Researcher: The target is a MarR family transcriptional regulator from Hyphomicrobiales: MTTTTETTKRDAAFTVSRVINMLRTLSPDMPMQQADVLFQVVLYPGLTMADICKRTGLSQSSVSRNVSAMSKFHRLGKPGLDLVEAVIDPREPRRRLIFLTTHGKAFITKLLRNVDAEYSVDKETDARLEIERMHEEAMAKEETSSTRGRAKRPQ

The starting minibinder is: SEILAEKGEEAKDLFLEYLELESKGEDGDIVFSELFDVLVDFSDEDLDIYWARMAEVAAEWRANN

A model of the two together, with the target as the first chain:
Amino acid sequence: MTTTTETTKRDAAFTVSRVINMLRTLSPDMPMQQADVLFQVVLYPGLTMADICKRTGLSQSSVSRNVSAMSKFHRLGKPGLDLVEAVIDPREPRRRLIFLTTHGKAFITKLLRNVDAEYSVDKETDARLEIERMHEEAMAKEETSSTRGRAKRPQ
Amino acid sequence: SEILAEKGEEAKDLFLEYLELESKGEDGDIVFSELFDVLVDFSDEDLDIYWARMAEVAAEWRANN
Repeated sequence: MTTTTETTKRDAAFTVSRVINMLRTLSPDMPMQQADVLFQVVLYPGLTMADICKRTGLSQSSVSRNVSAMSKFHRLGKPGLDLVEAVIDPREPRRRLIFLTTHGKAFITKLLRNVDAEYSVDKETDARLEIERMHEEAMAKEETSSTRGRAKRPQ
Repeated sequence: SEILAEKGEEAKDLFLEYLELESKGEDGDIVFSELFDVLVDFSDEDLDIYWARMAEVAAEWRANN
């Protein structure tokens, strides 16, 4: 009883320390704001940058910079961390939805399995797959409409 | 700097539009996404200049609204 409780306390602090060390190994100077943005995307796949502003209280410049820095290419082809990406919303092509990249999913899975050995990014994977299905459906309807003319588009 | 001269005004207009939508409680997601698309082509230096100017623009906008 006492040993189990004491072990649980040490495991929690050790776990948080490992999580912090993994983040520092990935990005030695990672700002706390950047980690905050990253975990909003982990918690709510498909958020917009405006949503991230509202949820974090960060400025537009901070969110924009952090999303860019965690993208595959930061700016002008400069490499980023490749953790997140802005995906076109197939229902509103002017909107971008923020998801984890393949590398981001692998990193987050490894990171969070320090806390929960069975952790999975299945929720994020399912959301991204649904966006891709909607995108494919939009392209198929466009081809069909082009072939037959635009008679109807039930939505 | 060349990109800032070319696209800085467009980015400013989008930022002002976002501020207006936000003030009305309206969804600014599309406008912010469009702004982000413009800004991905900026150099780090141009981006710093842009956001420093936008901090002033936001302060002035809030003072007038």

Modeller: All structures and binding outcomes here are computed predictions, not measurements.

Researcher: Should the binder mutations D29->G/D37->E be considered a gain of binding?

Modeller: No, predicted binding falls sharply. In the binder's second helix, D29 rests against target T48 and R95, while D37 forms a salt bridge with target R96. The variant has no reliable placement, and the mutations' effects cannot be separated.

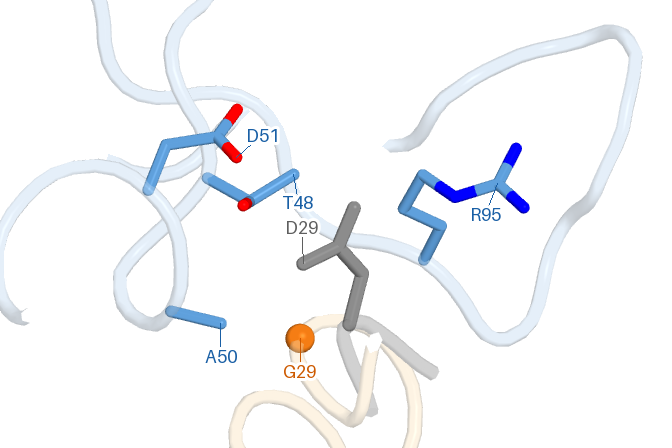
D29->G overlaid on the earlier pose, with the old side chain gray, the new one orange, and target T48, A50, D51 and R95 blue. The close-ups each come from a single predicted structure, whose polar contacts are dashed; only those that persist from model to model count as bonds in the text.

Researcher: If L39->N/D48->E were the only difference from the start, would binding remain the same?

Modeller: No, it is predicted to drop steeply. Binder L39 grazes target S64 and R75, and D48, in the third helix, pairs with target R65. Glutamate keeps that charge, so its extra length or the polar N39 may explain why the variant docks uncertainly.

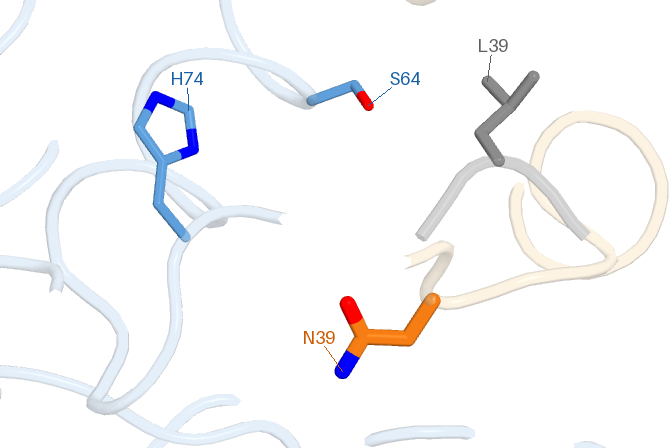
L39->N overlaid on the earlier pose, with target S64 and H74.

Researcher: Is S33->Q/D48->W better, worse or the same?

Modeller: Far worse in predicted binding, with no dependable pose. Binder S33 lies against target R95 and R96, hydrogen bonding to the latter's backbone. Glutamine may crowd that spot, and tryptophan cannot keep the salt bridge to target R65.

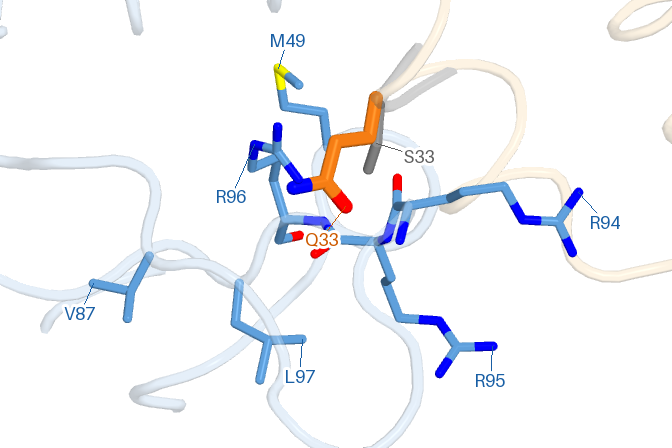
S33->Q overlaid on the earlier pose, with target M49, R94, R95 and R96.

Researcher: Does F32->G tend to improve or spoil binding?

Modeller: It badly spoils predicted binding. From the second helix, F32 contacts target M49, A50, C53 and Q60. Glycine removes that hydrophobic side chain and may loosen the helix, and no convincing complex emerges.

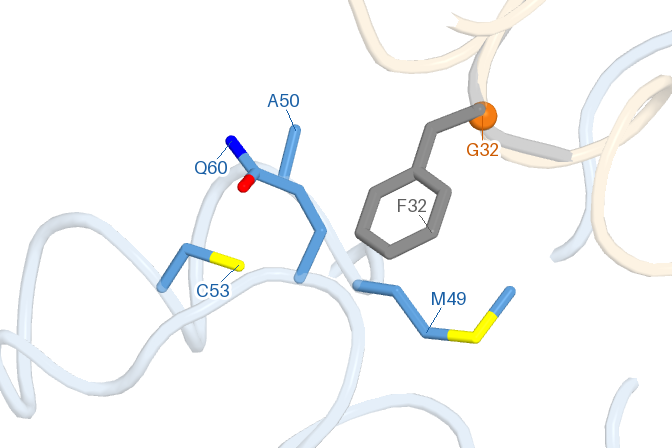
F32->G overlaid on the earlier pose, with target M49, A50, C53 and Q60.

Researcher: Should F36->L/L47->Y count as a gain?

Modeller: No, it is a large predicted loss. Binder F36 sits against target M49, S64, V67 and S68, and binder L47 against target R75. Leucine may underfill the first site or tyrosine crowd the second, but the new geometry is uncertain.

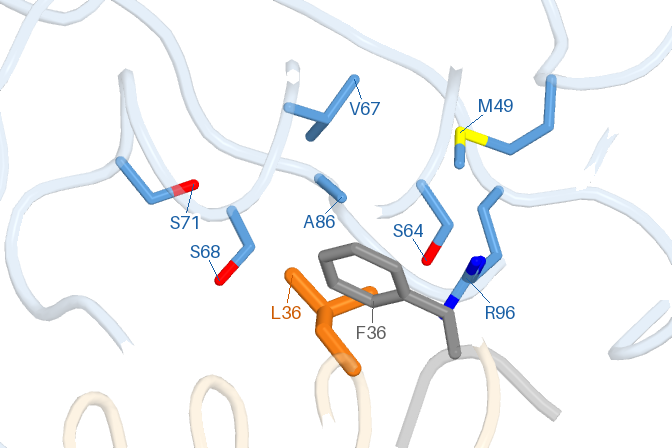
F36->L, with target M49, S64, V67 and S68.

Researcher: With only I30->W/L39->Y changed, would binding stay the same?

Modeller: No, it is expected to decrease greatly. Binder I30 leans on target loop residues E92, R94 and R95, while L39 makes only light contact. Either aromatic replacement could be too bulky, though there is no trustworthy pose to confirm it.

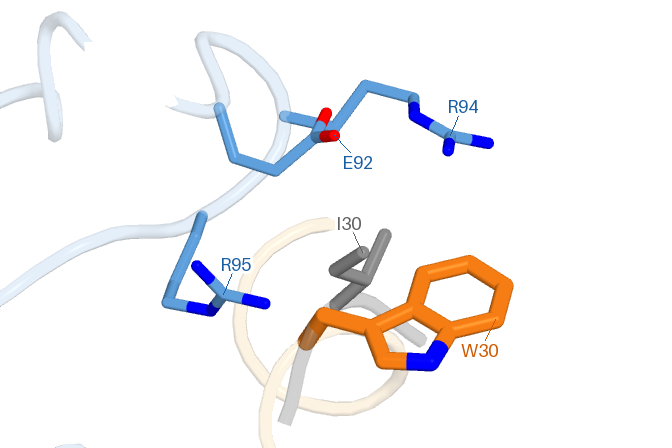
I30->W overlaid on the earlier pose, with target E92, R94 and R95.

Researcher: Is E34->Y/F36->V better than the start, worse or the same?

Modeller: Far worse, as modelled, and without a settled placement. Binder E34 touches target R94, so tyrosine removes a negative charge beside an arginine. At binder position 36, valine offers less surface than phenylalanine and suits helices less well. Either could matter.

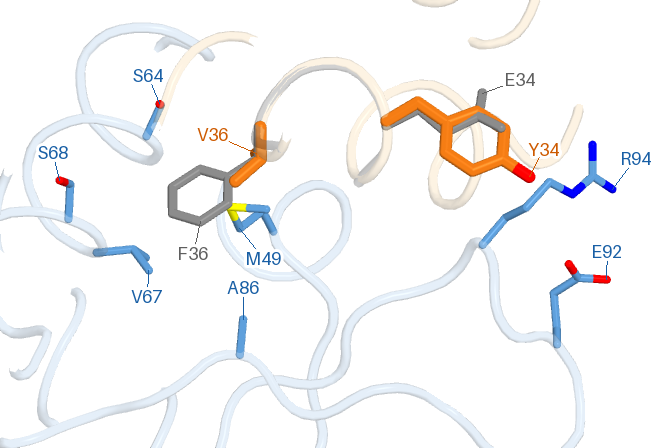
E34->Y/F36->V overlaid on the earlier pose, with target M49, S64, V67, S68 and R94.

Researcher: Does F32->M/D37->E improve or spoil binding?

Modeller: It spoils predicted binding, though less severely. The mutations keep a hydrophobic residue for target M49 and an acid for target R96, yet the complex is uncertain, so contacts do not explain the loss.

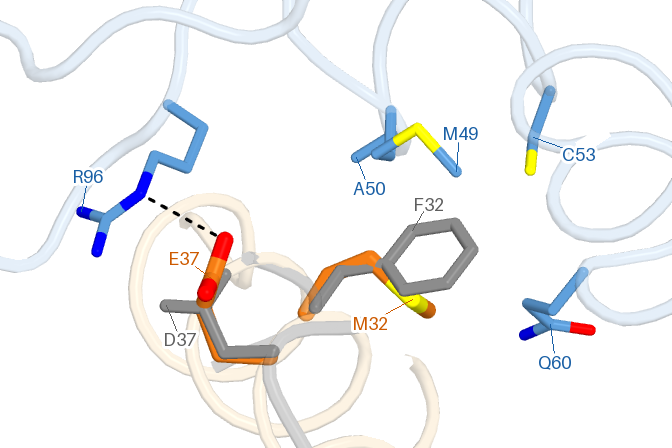
F32->M/D37->E, with target M49, A50, C53, Q60 and R96.

Researcher: Is F32->Y a gain-of-binding mutation?

Modeller: No, computed binding is far weaker, with no clear docking arrangement. Tyrosine adds only a hydroxyl, suggesting that the patch around target M49, A50 and C53 tolerates extra length or polarity poorly.

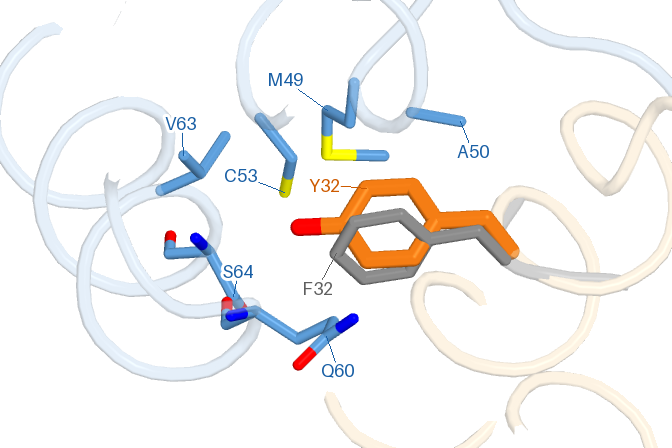
F32->Y overlaid on the earlier pose, with target M49, A50, C53 and Q60.

Researcher: Would D41->Q/W51->D leave binding unchanged?

Modeller: No, predicted binding increases, making this the best design so far. In the third helix, W51 lay against target Q60 and S61, and the smaller aspartate now hydrogen bonds to S61. Binder residue 41 skims target L76 before and after.

Elsewhere, binder F32, L39 and L47 gain contacts with target V63, S64 and R65, respectively. Binder I30 and E34 lose theirs with target R95 and R94, and binder D44 loses its salt bridge to target K78. Aspartate plausibly suits this polar surface, but neither mutation is isolated.

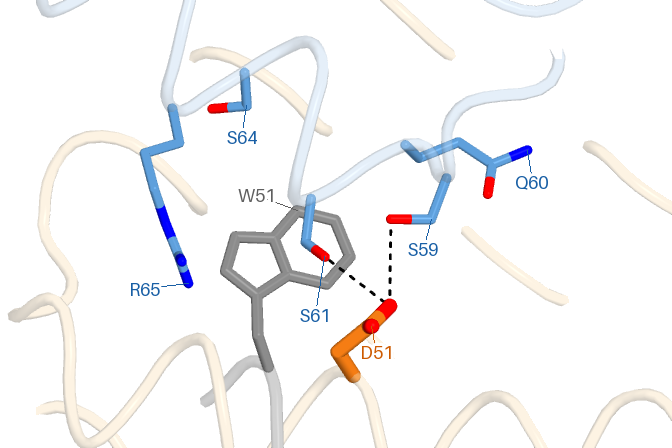
W51->D, with target S59, Q60, S61, S64 and R65.

Researcher: Carrying that pair forward, is D37->T/D48->Y better, worse or the same?

Modeller: Far worse by prediction, and the binder cannot be placed reliably. Both replacements are neutral, so losing the salt bridges to target R96 and R65 is a likely cause.

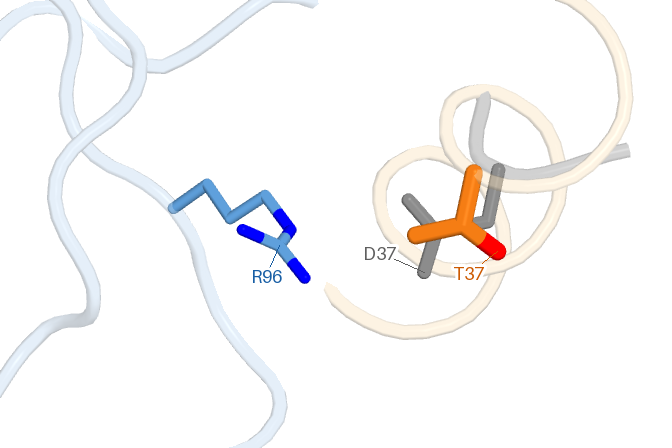
D37->T, with target R96.

Researcher: Does F15->Y/D37->E tend to help or harm binding?

Modeller: It improves predicted binding, and both mutations are kept. In the first helix, Y15 meets target Q60 as F15 did, and binder E37 preserves the salt bridge to target R96. Binder L39 and Y50 gain contact with target Q60, Y50 with a hydrogen bond, while binder D29 and F32 lose touch with target R95 and V63, respectively. A better fit around Q60 may help, but the credit belongs to the pair.

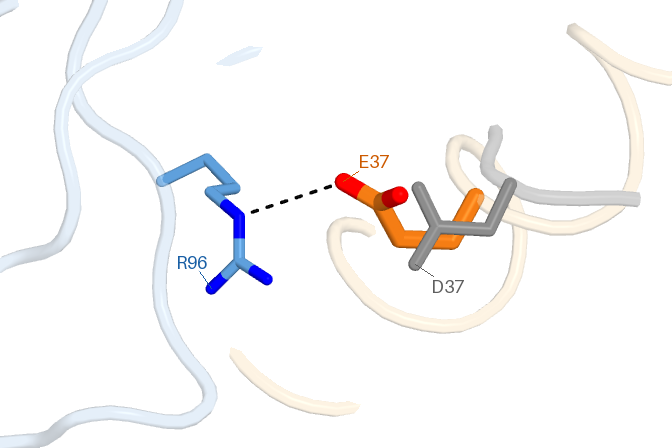
D37->E, with target R96.

Researcher: Should D51->Q on the binder be considered a gain?

Modeller: No, it loses predicted binding, so aspartate stays. Both residues touch target S61 and, in this background, hydrogen bond to target S59. Binder L39, however, loses a backbone hydrogen bond to target R75. The negative charge may also help near this arginine-rich surface.

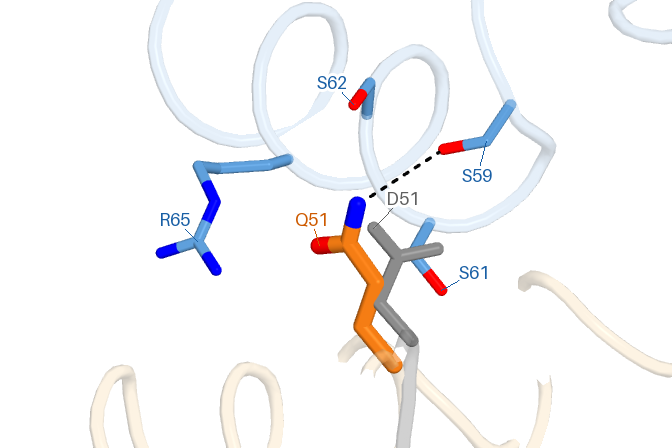
D51->Q, with target S59, S61, S62 and R65.

Researcher: If L35->Y/D48->F were the only difference from the best design so far, would binding hold steady?

Modeller: No, it is predicted to fall heavily, leaving the pose unresolved. Binder L35, in the second helix, contacts target Q60, where tyrosine may be too large. Phenylalanine also removes the charge that D48 offers target R65.

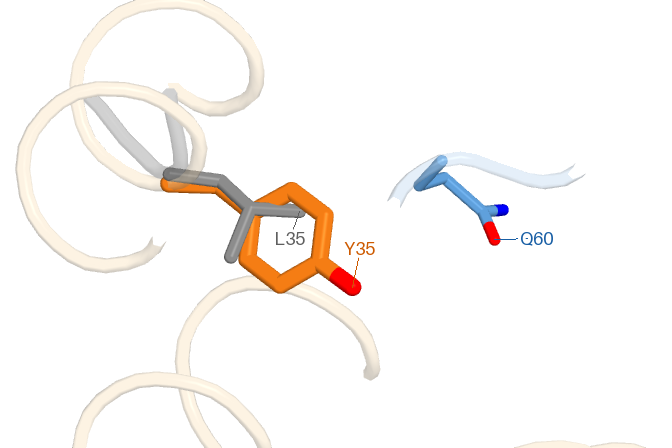
L35->Y, with target Q60.

Researcher: Is F32->M alone better, worse or the same?

Modeller: Better, as predicted, and it is carried forward. Methionine keeps the contacts with target M49 and A50 but gives up C53 and Q60, while binder F36 now reaches target C53. The flexible chain may let that neighbouring ring settle in. F32->M/D37->E lost in round eight, so the pair's value appears to depend on the other mutations now present.

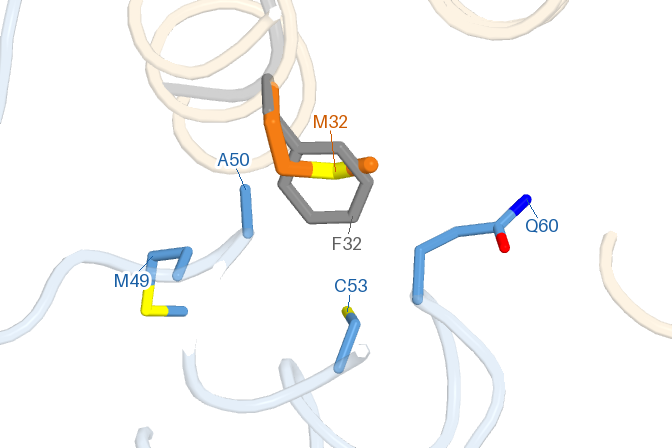
F32->M, with target M49, A50, C53 and Q60.

Researcher: Does F42->Q/D48->Q improve or spoil binding?

Modeller: It greatly weakens modelled binding. Binder loop residue 42 only brushes target R75 either way, whereas binder Q48 loses the salt bridge to target R65 and finds no lasting contact. That points to the lost charge, although F42->Q may contribute.

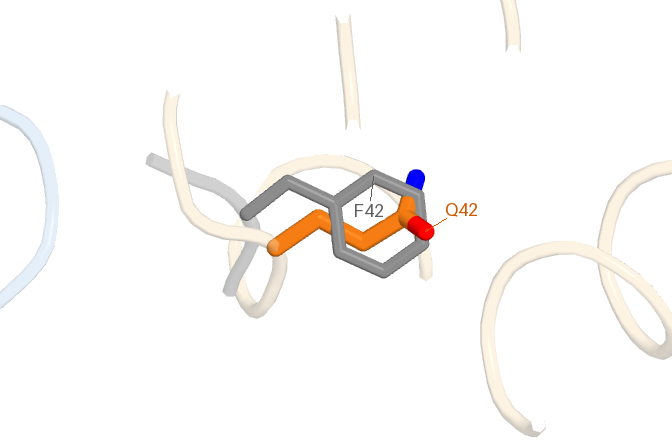
F42->Q, with no target residue near enough to draw.

Researcher: Which design is best overall?

Modeller: The one carrying F15->Y/F32->M/D37->E/D41->Q/W51->D, which has a confidently modelled interface and far better predicted binding than the start: SEILAEKGEEAKDLYLEYLELESKGEDGDIVMSELFEVLVQFSDEDLDIYDARMAEVAAEWRANN

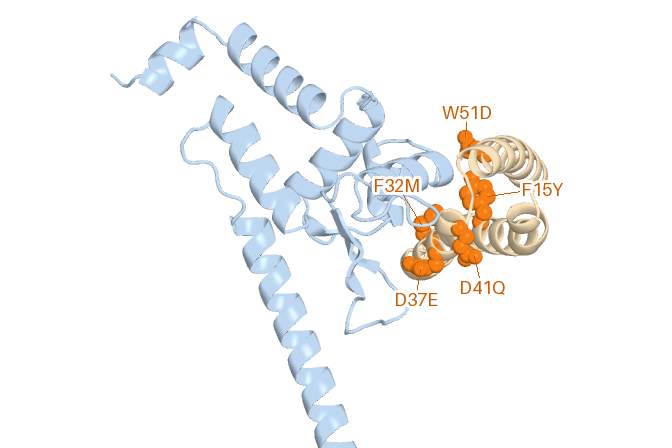
The final complex, with the target pale blue, the binder pale orange and side chains that differ from the start as orange spheres.

Researcher: What does this target want from a binder?

Modeller: The predictions favor a hydrophobic centre flanked by acids. Binder M32 and F36 cover the patch around target M49, A50 and C53, while binder Y15, L35, L39 and Y50 surround target Q60. Binder I30 and the small S33 fit along target residues E92 to R96.

Among the acids, binder E37 pairs with target R96, D27 with target R95, D44 with target R65 and R75, and D48 with target R65. At binder position 51, aspartate is favored over glutamine beside target S59 and S61.

The predictions disfavor glycine or tyrosine at binder position 32. Every variant that replaces D48, shrinks F36, or enlarges I30, S33 or L35 also fares far worse, though each carries a second mutation, so those warnings are less certain. Conservative changes at positions 32 and 37 are best judged in the sequence that will carry them.